The site on this bacteriophage protein posed a problem of mixed chemistry: its largely helical surface set aromatic and aliphatic side chains among acidic and basic ones. A nanobody had to cover the oily patches while leaving the nearby charges either paired or in water.

Target sequence: MNEKSNIGNIASGRRIAQCWYSATEYDQIKSVMDDGHKLPSRYEDWRAGAEQREDQVRRAGGTPVRIAFDLAEFRRFCAHFRVPLDADTRSKFAALKSQIDAEAGSEPGTGVH

Starting nanobody: EVQLVESGGGVVQPGGSLRLSCAASGFTVSDYFMYWYRQAAGIERELIAYIMFFGSTGYVDSVKGRFTISRDNSENTMYLQMNSLRAEDTGLYYCARADIELLPRPSTPRIGKHWGQGTLVTVSS

Predicted structure:
């Protein structure tokens, strides 16, 4: 009850996607984002927060999905849709790729450690 | 106007091969996520393969290792090479272009599809 209400509206089994950065590319990815100043300065801090979000999704009965982030693909996505390189767009990009993966019956994107 | 025209279907024995083509007009295939679907009688269309902006590909398990999606940008055409065909591969094969609509939060992006007419593949023993 309490943890279910506090975690919000995640339906049981719902896939919740987030972009998953590699340690070696994180600084470059952060440096080119329009909202890069809002991203943690250290990869380890970003990763710890992302893992905590995964734990919250699991406790709500959902399935966290790691979407391996490809900066070149993301830039082409943003150019095509004329949208900024920001958190809202990264969330839409991850949701789109998760939706495609789910339709194909693929395992969630696991190109990260 | 967006158009997709599939060709290359036919009748083939189990173990045989076919190459399907999806000729596109009104857009550049390399700028879009492109799909192959198939539909057997009485069943919903199922995704079988896709190709992304940079040529990355994905397949459902039932066709991995047997089917290869590719494209030729000079001909603005996507292909599906089908090897080791089985009776269960019989069906109508469609190519599709992703029509992606970004929606305001909290909605997730909507993926519509612009479909071709389909080409029939029959694998008969």
């Amino acid at each position: 009850m309490n943890e279910k209400s506090n975690i919000g509206n995640i339906a049981s089994g719902r896939r919740i996607a987030q972009c998953w950065y590699s340690a070696t590319e994180y600084d470059q990815i952060k440096s080119v984002m329009d909202d890069g100043h809002k991203l943690p300065s250290r990869y380890e801090d970003w990763r710890a927060g992302a893992e905590q979000r995964e734990d919250q999704v699991r406790r709500a009965g959902g399935t966290p999905v790691r979407i391996a982030f490809d900066l070149a693909e993301f830039r082409r996505f943003c150019a095509h849709f004329r949208v900024p390189l920001d958190a809202d767009t990264r969330s839409k990009f991850a949701a789109l790729k998760s939706q495609i993966d789910a339709e194909a019956g693929s395992e969630p994107g696991t190109g990260v450690h | 106007e967006v158009q997709l025209v599939e060709s290359g279907g036919g009748v083939v024995q189990p173990g045989g091969s076919l190459r399907l083509s999806c000729a596109a007009s009104g857009f550049t295939v390399s700028d879009y996520f492109m799909y192959w679907y198939r539909q057997a009688a009485g069943i919903e269309r199922e995704l079988i393969a896709y190709i992304m902006f940079f040529g990355s590909t994905g397949y459902v398990d039932s066709v991995k290792g047997r089917f290869t999606i590719s494209r030729d940008n000079s001909e603005n055409t996507m292909y599906l090479q089908m090897n080791s065909l089985r009776a269960e591969d019989t069906g109508l094969y469609y190519c599709a272009r992703a029509d992606i609509e970004l929606l305001p939060r909290p909605s997730t992006p909507r993926i519509g599809k612009h479909w071709g007419q389909g080409t029939l593949v029959t694998v008969s023993s």

All structures and binding effects described here were computed, not measured. Numbering runs sequentially along each chain and follows no antibody scheme. Each trial made one or two swaps in the template, meaning the best binder up to that point.

## Trial 1: positions 33 and 107

Swapping F to I at position 33 in CDR1 and S to G at position 107 in CDR3 gave a stronger predicted binder than the start. Residue 33 still lay against target I100, and neither version of 107 made lasting contact. Binder R105 lost its salt bridge to target D88, so the contacts did not explain the gain. Both swaps entered the template.

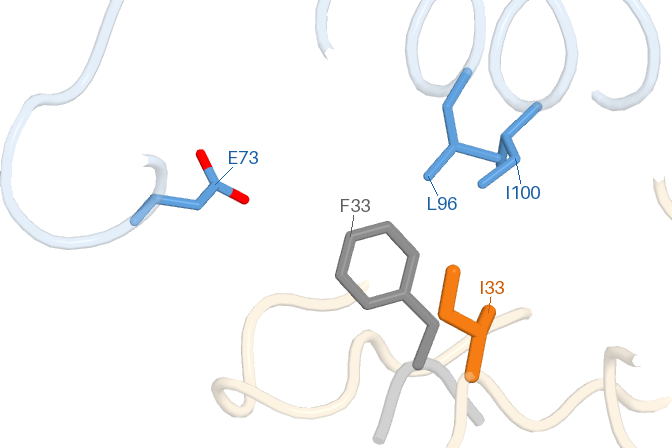
F to I at position 33 near target L96 and I100, with the old side chain gray, the new one orange and target residues blue. Throughout, dashed lines are the polar contacts of just the one model drawn; the discussion ignores those that don't recur across predictions.

## Trial 2: position 108

T to Y at position 108 in CDR3 had essentially no effect on predicted binding. Threonine had touched target A95 and Q99, whereas tyrosine touched A95 and R14. This may have been an even trade, and the template kept threonine.

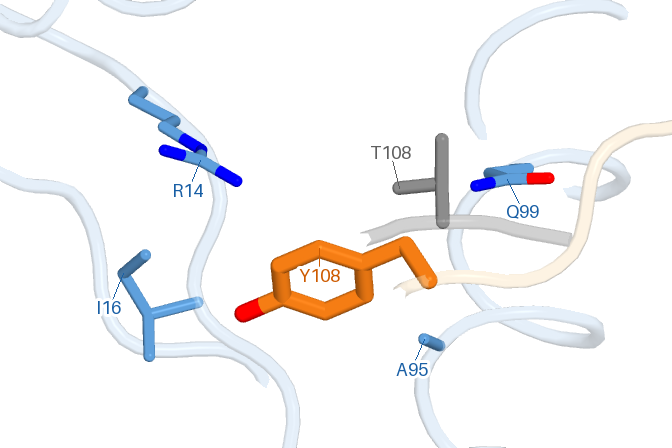
T to Y at position 108, with target R14, A95 and Q99.

## Trial 3: position 102

L to F at position 102 in CDR3 made the nanobody bind worse in the prediction. The ring met target F77, F81 and K92 as leucine had, but the backbone of binder L103 lost its hydrogen bond to K92. Fitting the ring may have displaced the loop. Leucine stayed.

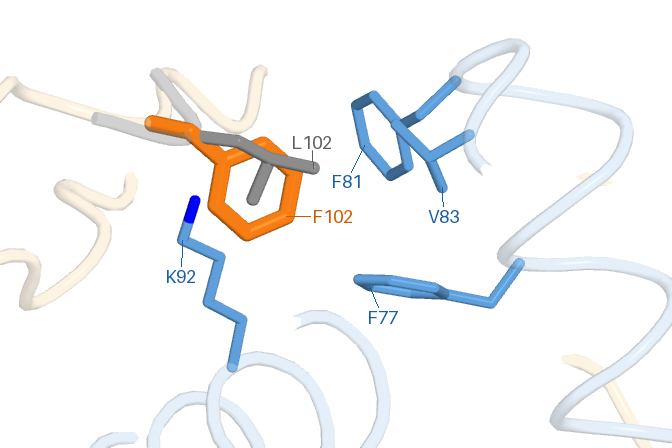
L to F at position 102, among target F77, F81 and K92.

## Trial 4: positions 54 and 102

With F to E at position 54 in CDR2 and L to V at position 102, the modelled hold was far looser than the template's. Binder F54 had rested on target E73 and R76, and binder L102 on target F77, F81 and K92. The variant could not be placed reliably, so its contacts were unknown. Neither swap was kept.

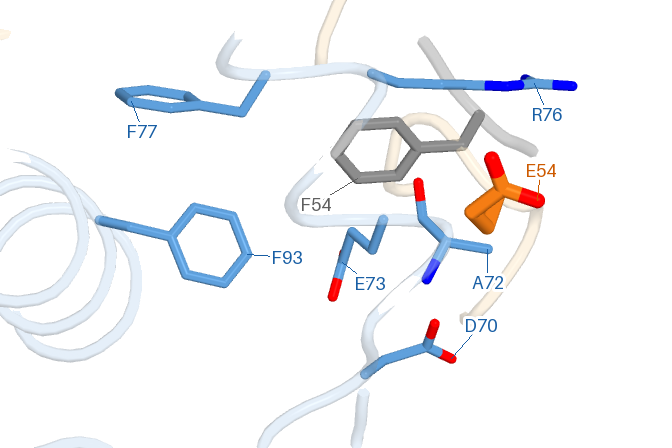
F to E at position 54, with target A72, E73 and R76.

## Trial 5: position 102

On its own, L to V at position 102 sharply decreased predicted affinity. Valine reached target F77 and F81 but not K92, and binder P109 lost contact with target A95, L96 and Q99. Being shorter and branched next to the backbone, valine probably seated the loop differently. It was not kept, and could by itself have accounted for trial 4.

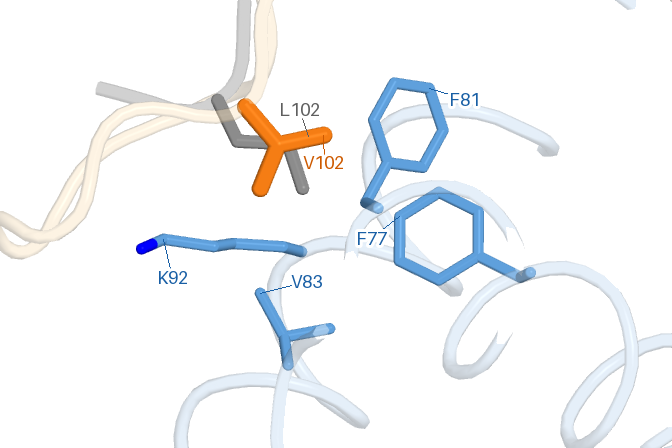
L to V at position 102, beside target F77, F81 and K92.

## Trial 6: positions 102 and 107

L to W at position 102 with G to F at position 107 gave a binder predicted to be about as effective as the template. In a shifted pose, tryptophan kept leucine's partners and added target L96, while the previously free position 107 met target D88 and K92. Losses, including the bond from binder L103 to target K92, may have offset these gains. The template was unchanged.

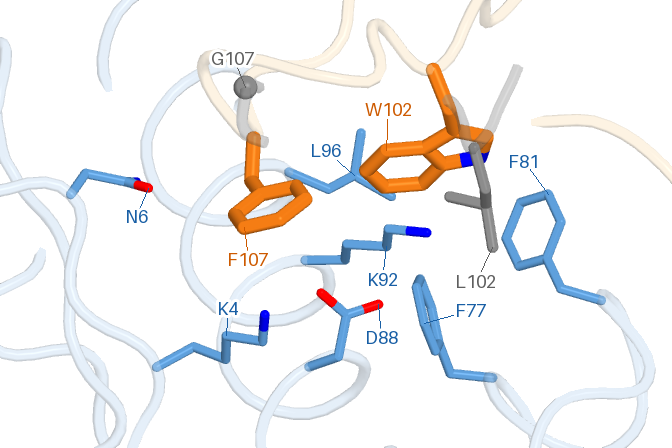
L to W at position 102 and G to F at position 107, with target F77, F81, D88, K92 and L96.

## Trial 7: position 50

Y to R at position 50 in CDR2 weakened predicted binding. Arginine stayed against target I100 and replaced tyrosine's hydrogen bond to target D101 with a salt bridge, but Y37 in the binder framework lost its hold on target E103. An exposed ion pair competes with water and may not have repaid that loss. Tyrosine stayed.

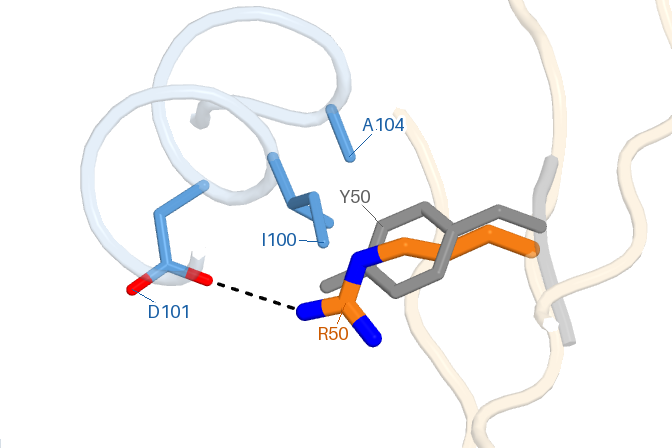
Y to R at position 50, near target I100 and D101.

## Trial 8: position 109

P to W at position 109 in CDR3 made computed binding far worse. Proline had nestled against target K92, A95 and L96, its backbone hydrogen-bonded to Q99. No dependable arrangement emerged for the variant, so crowding by the large indole was only a possible cause. The swap was dropped.

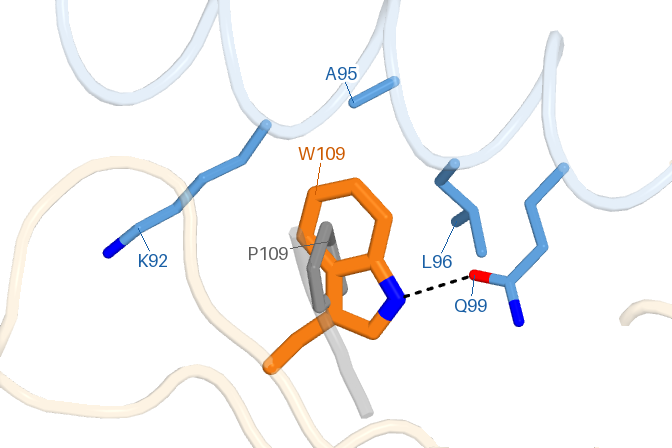
P to W at position 109, with target K92, A95, L96 and Q99.

## Trial 9: positions 106 and 109

With P to S at position 106 and P to L at position 109, both in CDR3, the predicted hold was firmer. Unlike proline, S106 hydrogen-bonded to target D88, and the backbone of binder G107 joined it. Binder L109 kept target K92 and L96 but not A95 or Q99. Elsewhere, binder Y50 and L102 let go of target D101 and F77, respectively. Removing the prolines may have let the loop turn toward D88, though neither swap was tested alone. Both entered the template.

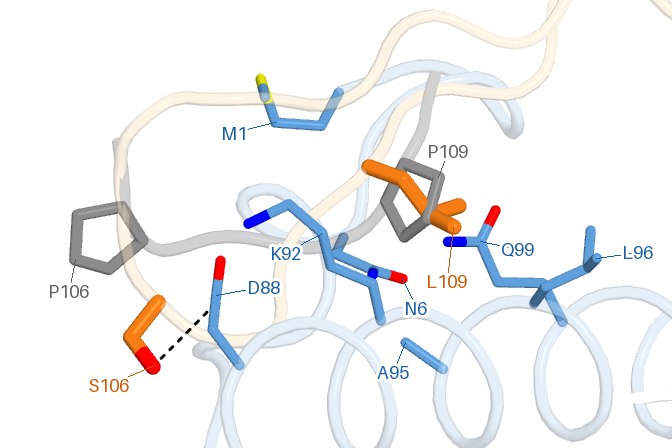
P to S at position 106 and P to L at position 109, with target D88, K92 and L96.

## Trial 10: positions 102 and 107

L to S at position 102 with G to A at position 107 greatly decreased predicted affinity. The pose moved, and the small, polar serine gave up leucine's contacts with target F81 and K92. Alanine lost glycine's backbone bond to target D88 and only grazed N6, K92 and A95. Either swap could have been responsible, and neither was kept.

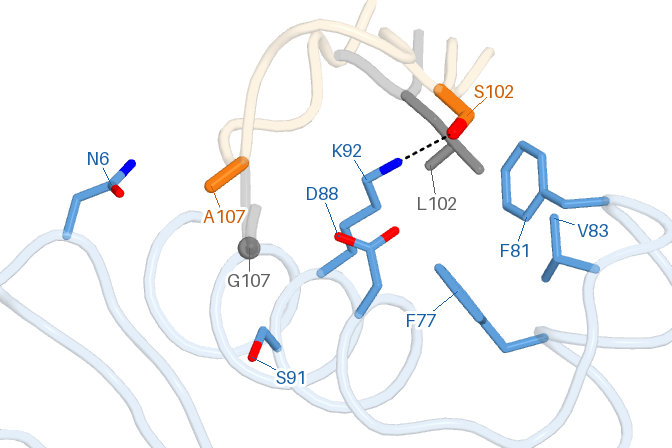
L to S at position 102 and G to A at position 107, with target F81, D88 and K92.

## Trial 11: position 50

Y to T at position 50 produced a far weaker predicted binder than the template. Tyrosine had lain against target I100. Threonine may have been too short to replace it, but the variant's placement was too uncertain to tell. Tyrosine was retained.

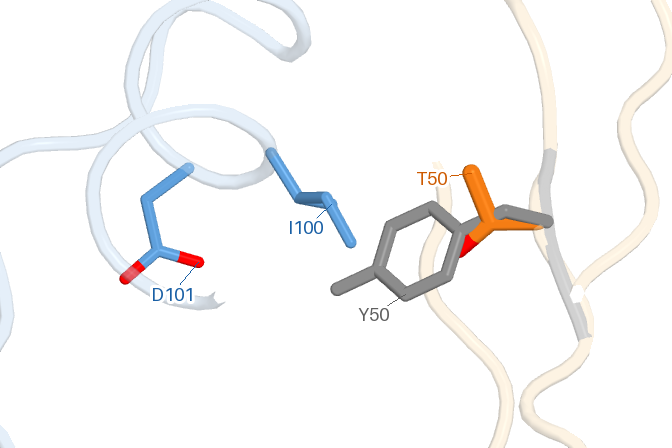
Y to T at position 50 near target I100 and D101, with the variant laid onto the earlier design's pose.

## Trial 12: positions 54 and 105

F to R at position 54 with R to E at position 105 in CDR3 greatly weakened modelled binding. In an altered pose, binder R54 kept target E73 and R76 and added A72, while binder E105 lost arginine's faint touch on target K92. Hydrogen bonds from binder L103 and S106 to target K92 and D88 disappeared. Reversing a charge near the acidic D88 may have unsettled the loop, but that swap was not isolated. Both were dropped.

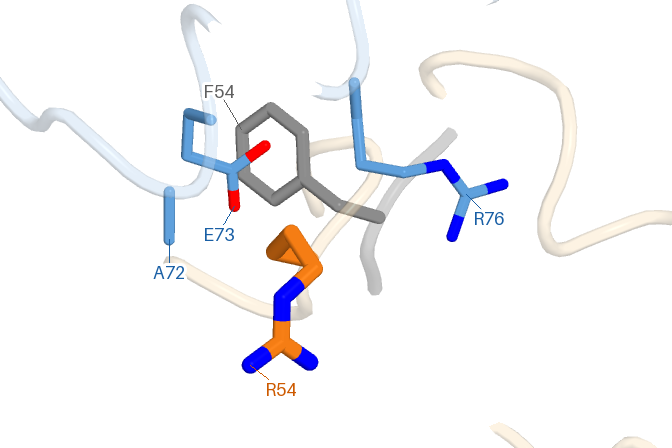
F to R at position 54, beside target A72, E73 and R76.

## Trial 13: position 107

G to M at position 107 was predicted to make the nanobody bind far worse. Methionine only brushed target K92, and both binder residues 106 and 107 lost their hydrogen bonds to target D88. Glycine can adopt backbone angles that other residues resist, which this version of the loop may have needed. Glycine stayed.

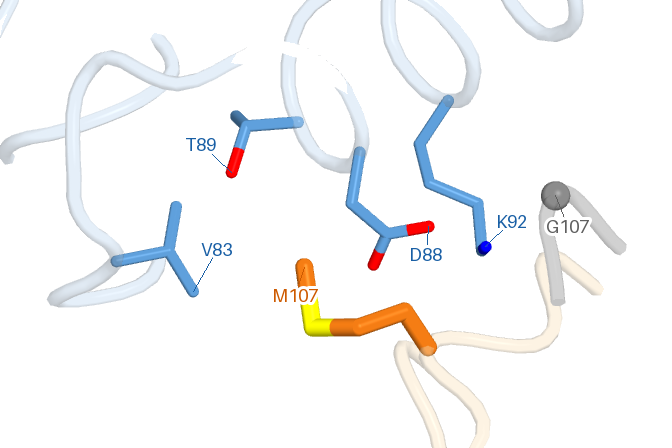
G to M at position 107 near target D88 and K92, with the old binder laid onto the new pose.

## Trial 14: position 107

With G to Y at position 107, the computed hold was looser than the template's. The pose shifted, and tyrosine lay against target F77, K92 and L96, its backbone bonding to Q99 instead of D88. Binder L102 and L103 both lost target K92. The ring's new contacts seemed to compensate only in part, and the swap was not kept.

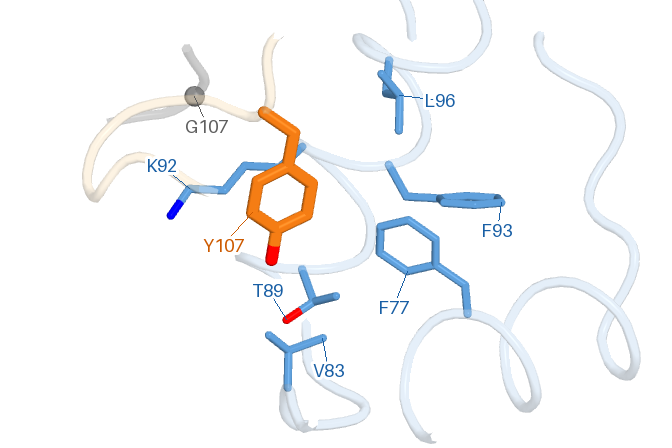
G to Y at position 107 near target F77, K92 and L96, with the old binder laid onto the new pose.

## Trial 15: position 54

F to A at position 54 greatly increased predicted affinity. Phenylalanine had leaned on target E73 and R76, whereas alanine sat against A72 and E73 and made a backbone hydrogen bond to E73. Binder S30 and Y32 gained target R76 and H80, respectively, and binder M52 moved from target I100 to E73. Removing the ring probably let CDR1 and CDR2 settle against the helix. Similar contacts had appeared in trial 12, but here the CDR3 hydrogen bonds survived. The swap entered the template.

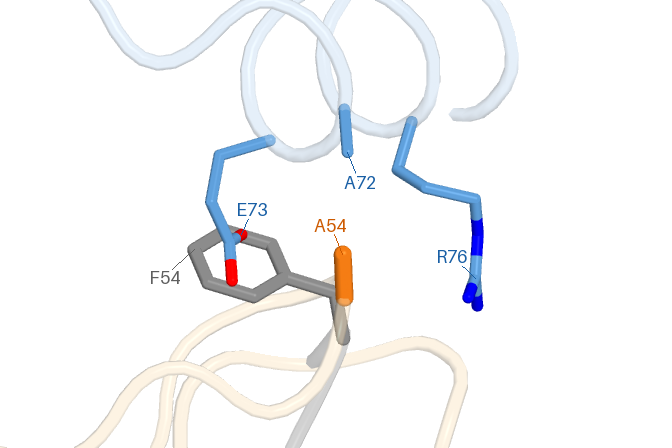
F to A at position 54, beside target A72, E73 and R76.

## Trial 16: positions 109 and 111

L to W at position 109 with I to Y at position 111, both in CDR3, gave a far weaker predicted binder. Tryptophan kept target K92 but lost L96, while tyrosine matched isoleucine's contacts with target L96 and Q99. Binder L102 lost target F77 and K92, and binder L103 lost its bond to K92. The added bulk may have pried the loop away. Neither swap was kept.

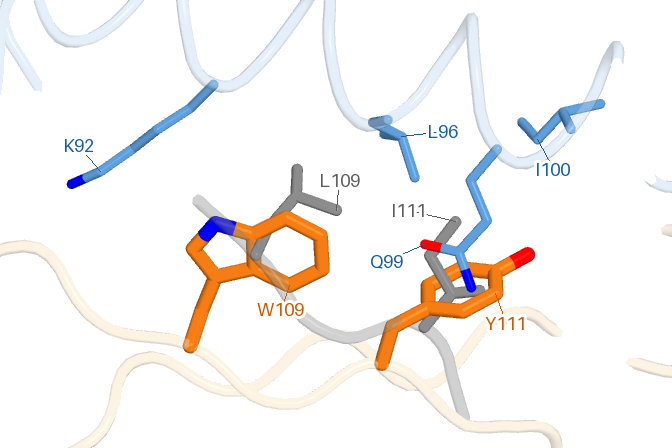
L to W at position 109 and I to Y at position 111 near target K92, L96 and Q99, with the old binder laid onto the new pose.

## Trial 17: positions 31 and 106

D to E at position 31 in CDR1 with S to D at position 106 left predicted binding about the same. Glutamate kept the backbone bond to target H80 but lost the salt bridge to R76. Aspartate at 106 replaced a hydrogen bond to target D88 with a close approach of like charges. Both changes looked unfavorable, so the contacts did not explain the tie. The template stood.

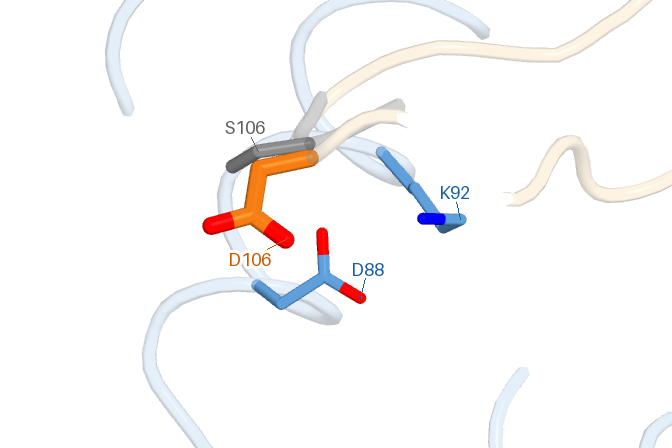
S to D at position 106, with target D88 and K92.

## Trial 18: positions 31 and 50

D to F at position 31 with Y to L at position 50 made modelled binding far worse. Phenylalanine kept the backbone bond to target H80 but could form no salt bridge with R76. Leucine still touched target I100, yet binder I33 lost target L96 and I100, and binder Y37 no longer rested against target E103. The other swaps at 50 suggested that losing tyrosine contributed. Neither swap was carried forward.

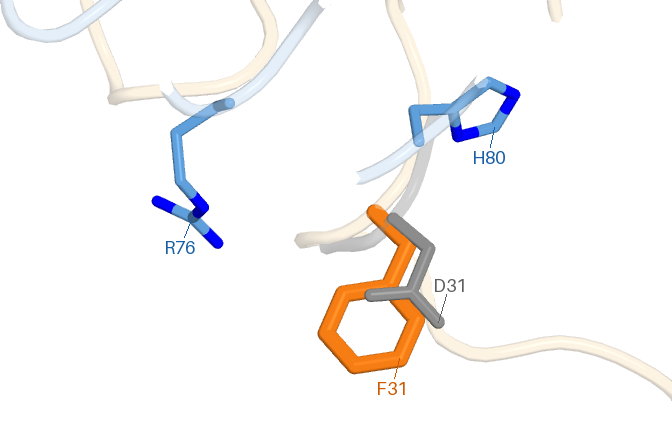
D to F at position 31, with target R76 and H80.

## The resulting design

The best design was the template from trial 15, predicted to bind far better than the start and with a confidently modelled interface. It carried F to I at position 33, F to A at position 54, P to S at position 106, S to G at position 107 and P to L at position 109.

Final sequence: EVQLVESGGGVVQPGGSLRLSCAASGFTVSDYIMYWYRQAAGIERELIAYIMFAGSTGYVDSVKGRFTISRDNSENTMYLQMNSLRAEDTGLYYCARADIELLPRSGTLRIGKHWGQGTLVTVSS

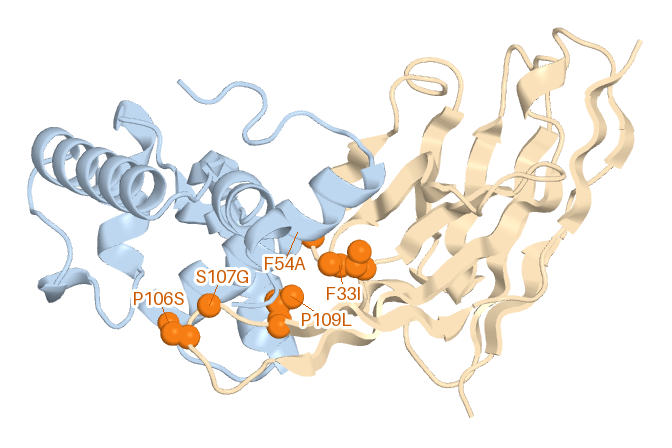
The whole final complex, with the target pale blue, the binder pale orange and the side chains that differ from the start as orange spheres.

The predictions favored an aliphatic CDR3 face, with binder I100, L102, L109 and I111 covering target F77, F81, K92 and L96. At 102, leucine outperformed valine and phenylalanine, and tryptophan drew level only alongside a second swap. Around this face, the best design hydrogen-bonded to target K92 through the backbones of binder L103 and R105, and to target D88 through binder S106 and G107. Glycine was preferred at 107, while serine at 106 appeared replaceable.

Elsewhere, the predictions favored a small alanine at binder position 54, beside target A72 and E73, and tyrosine at 50, which lay with binder I33 against target I100. Binder D31 paired with target R76, and binder Y37 and K113 with target E103. The choices to avoid, by these predictions, were short side chains at 102, tryptophan at 109, phenylalanine at 54 and the tested replacements for tyrosine at 50, along with swaps that bought a local contact by pulling CDR3 out of place.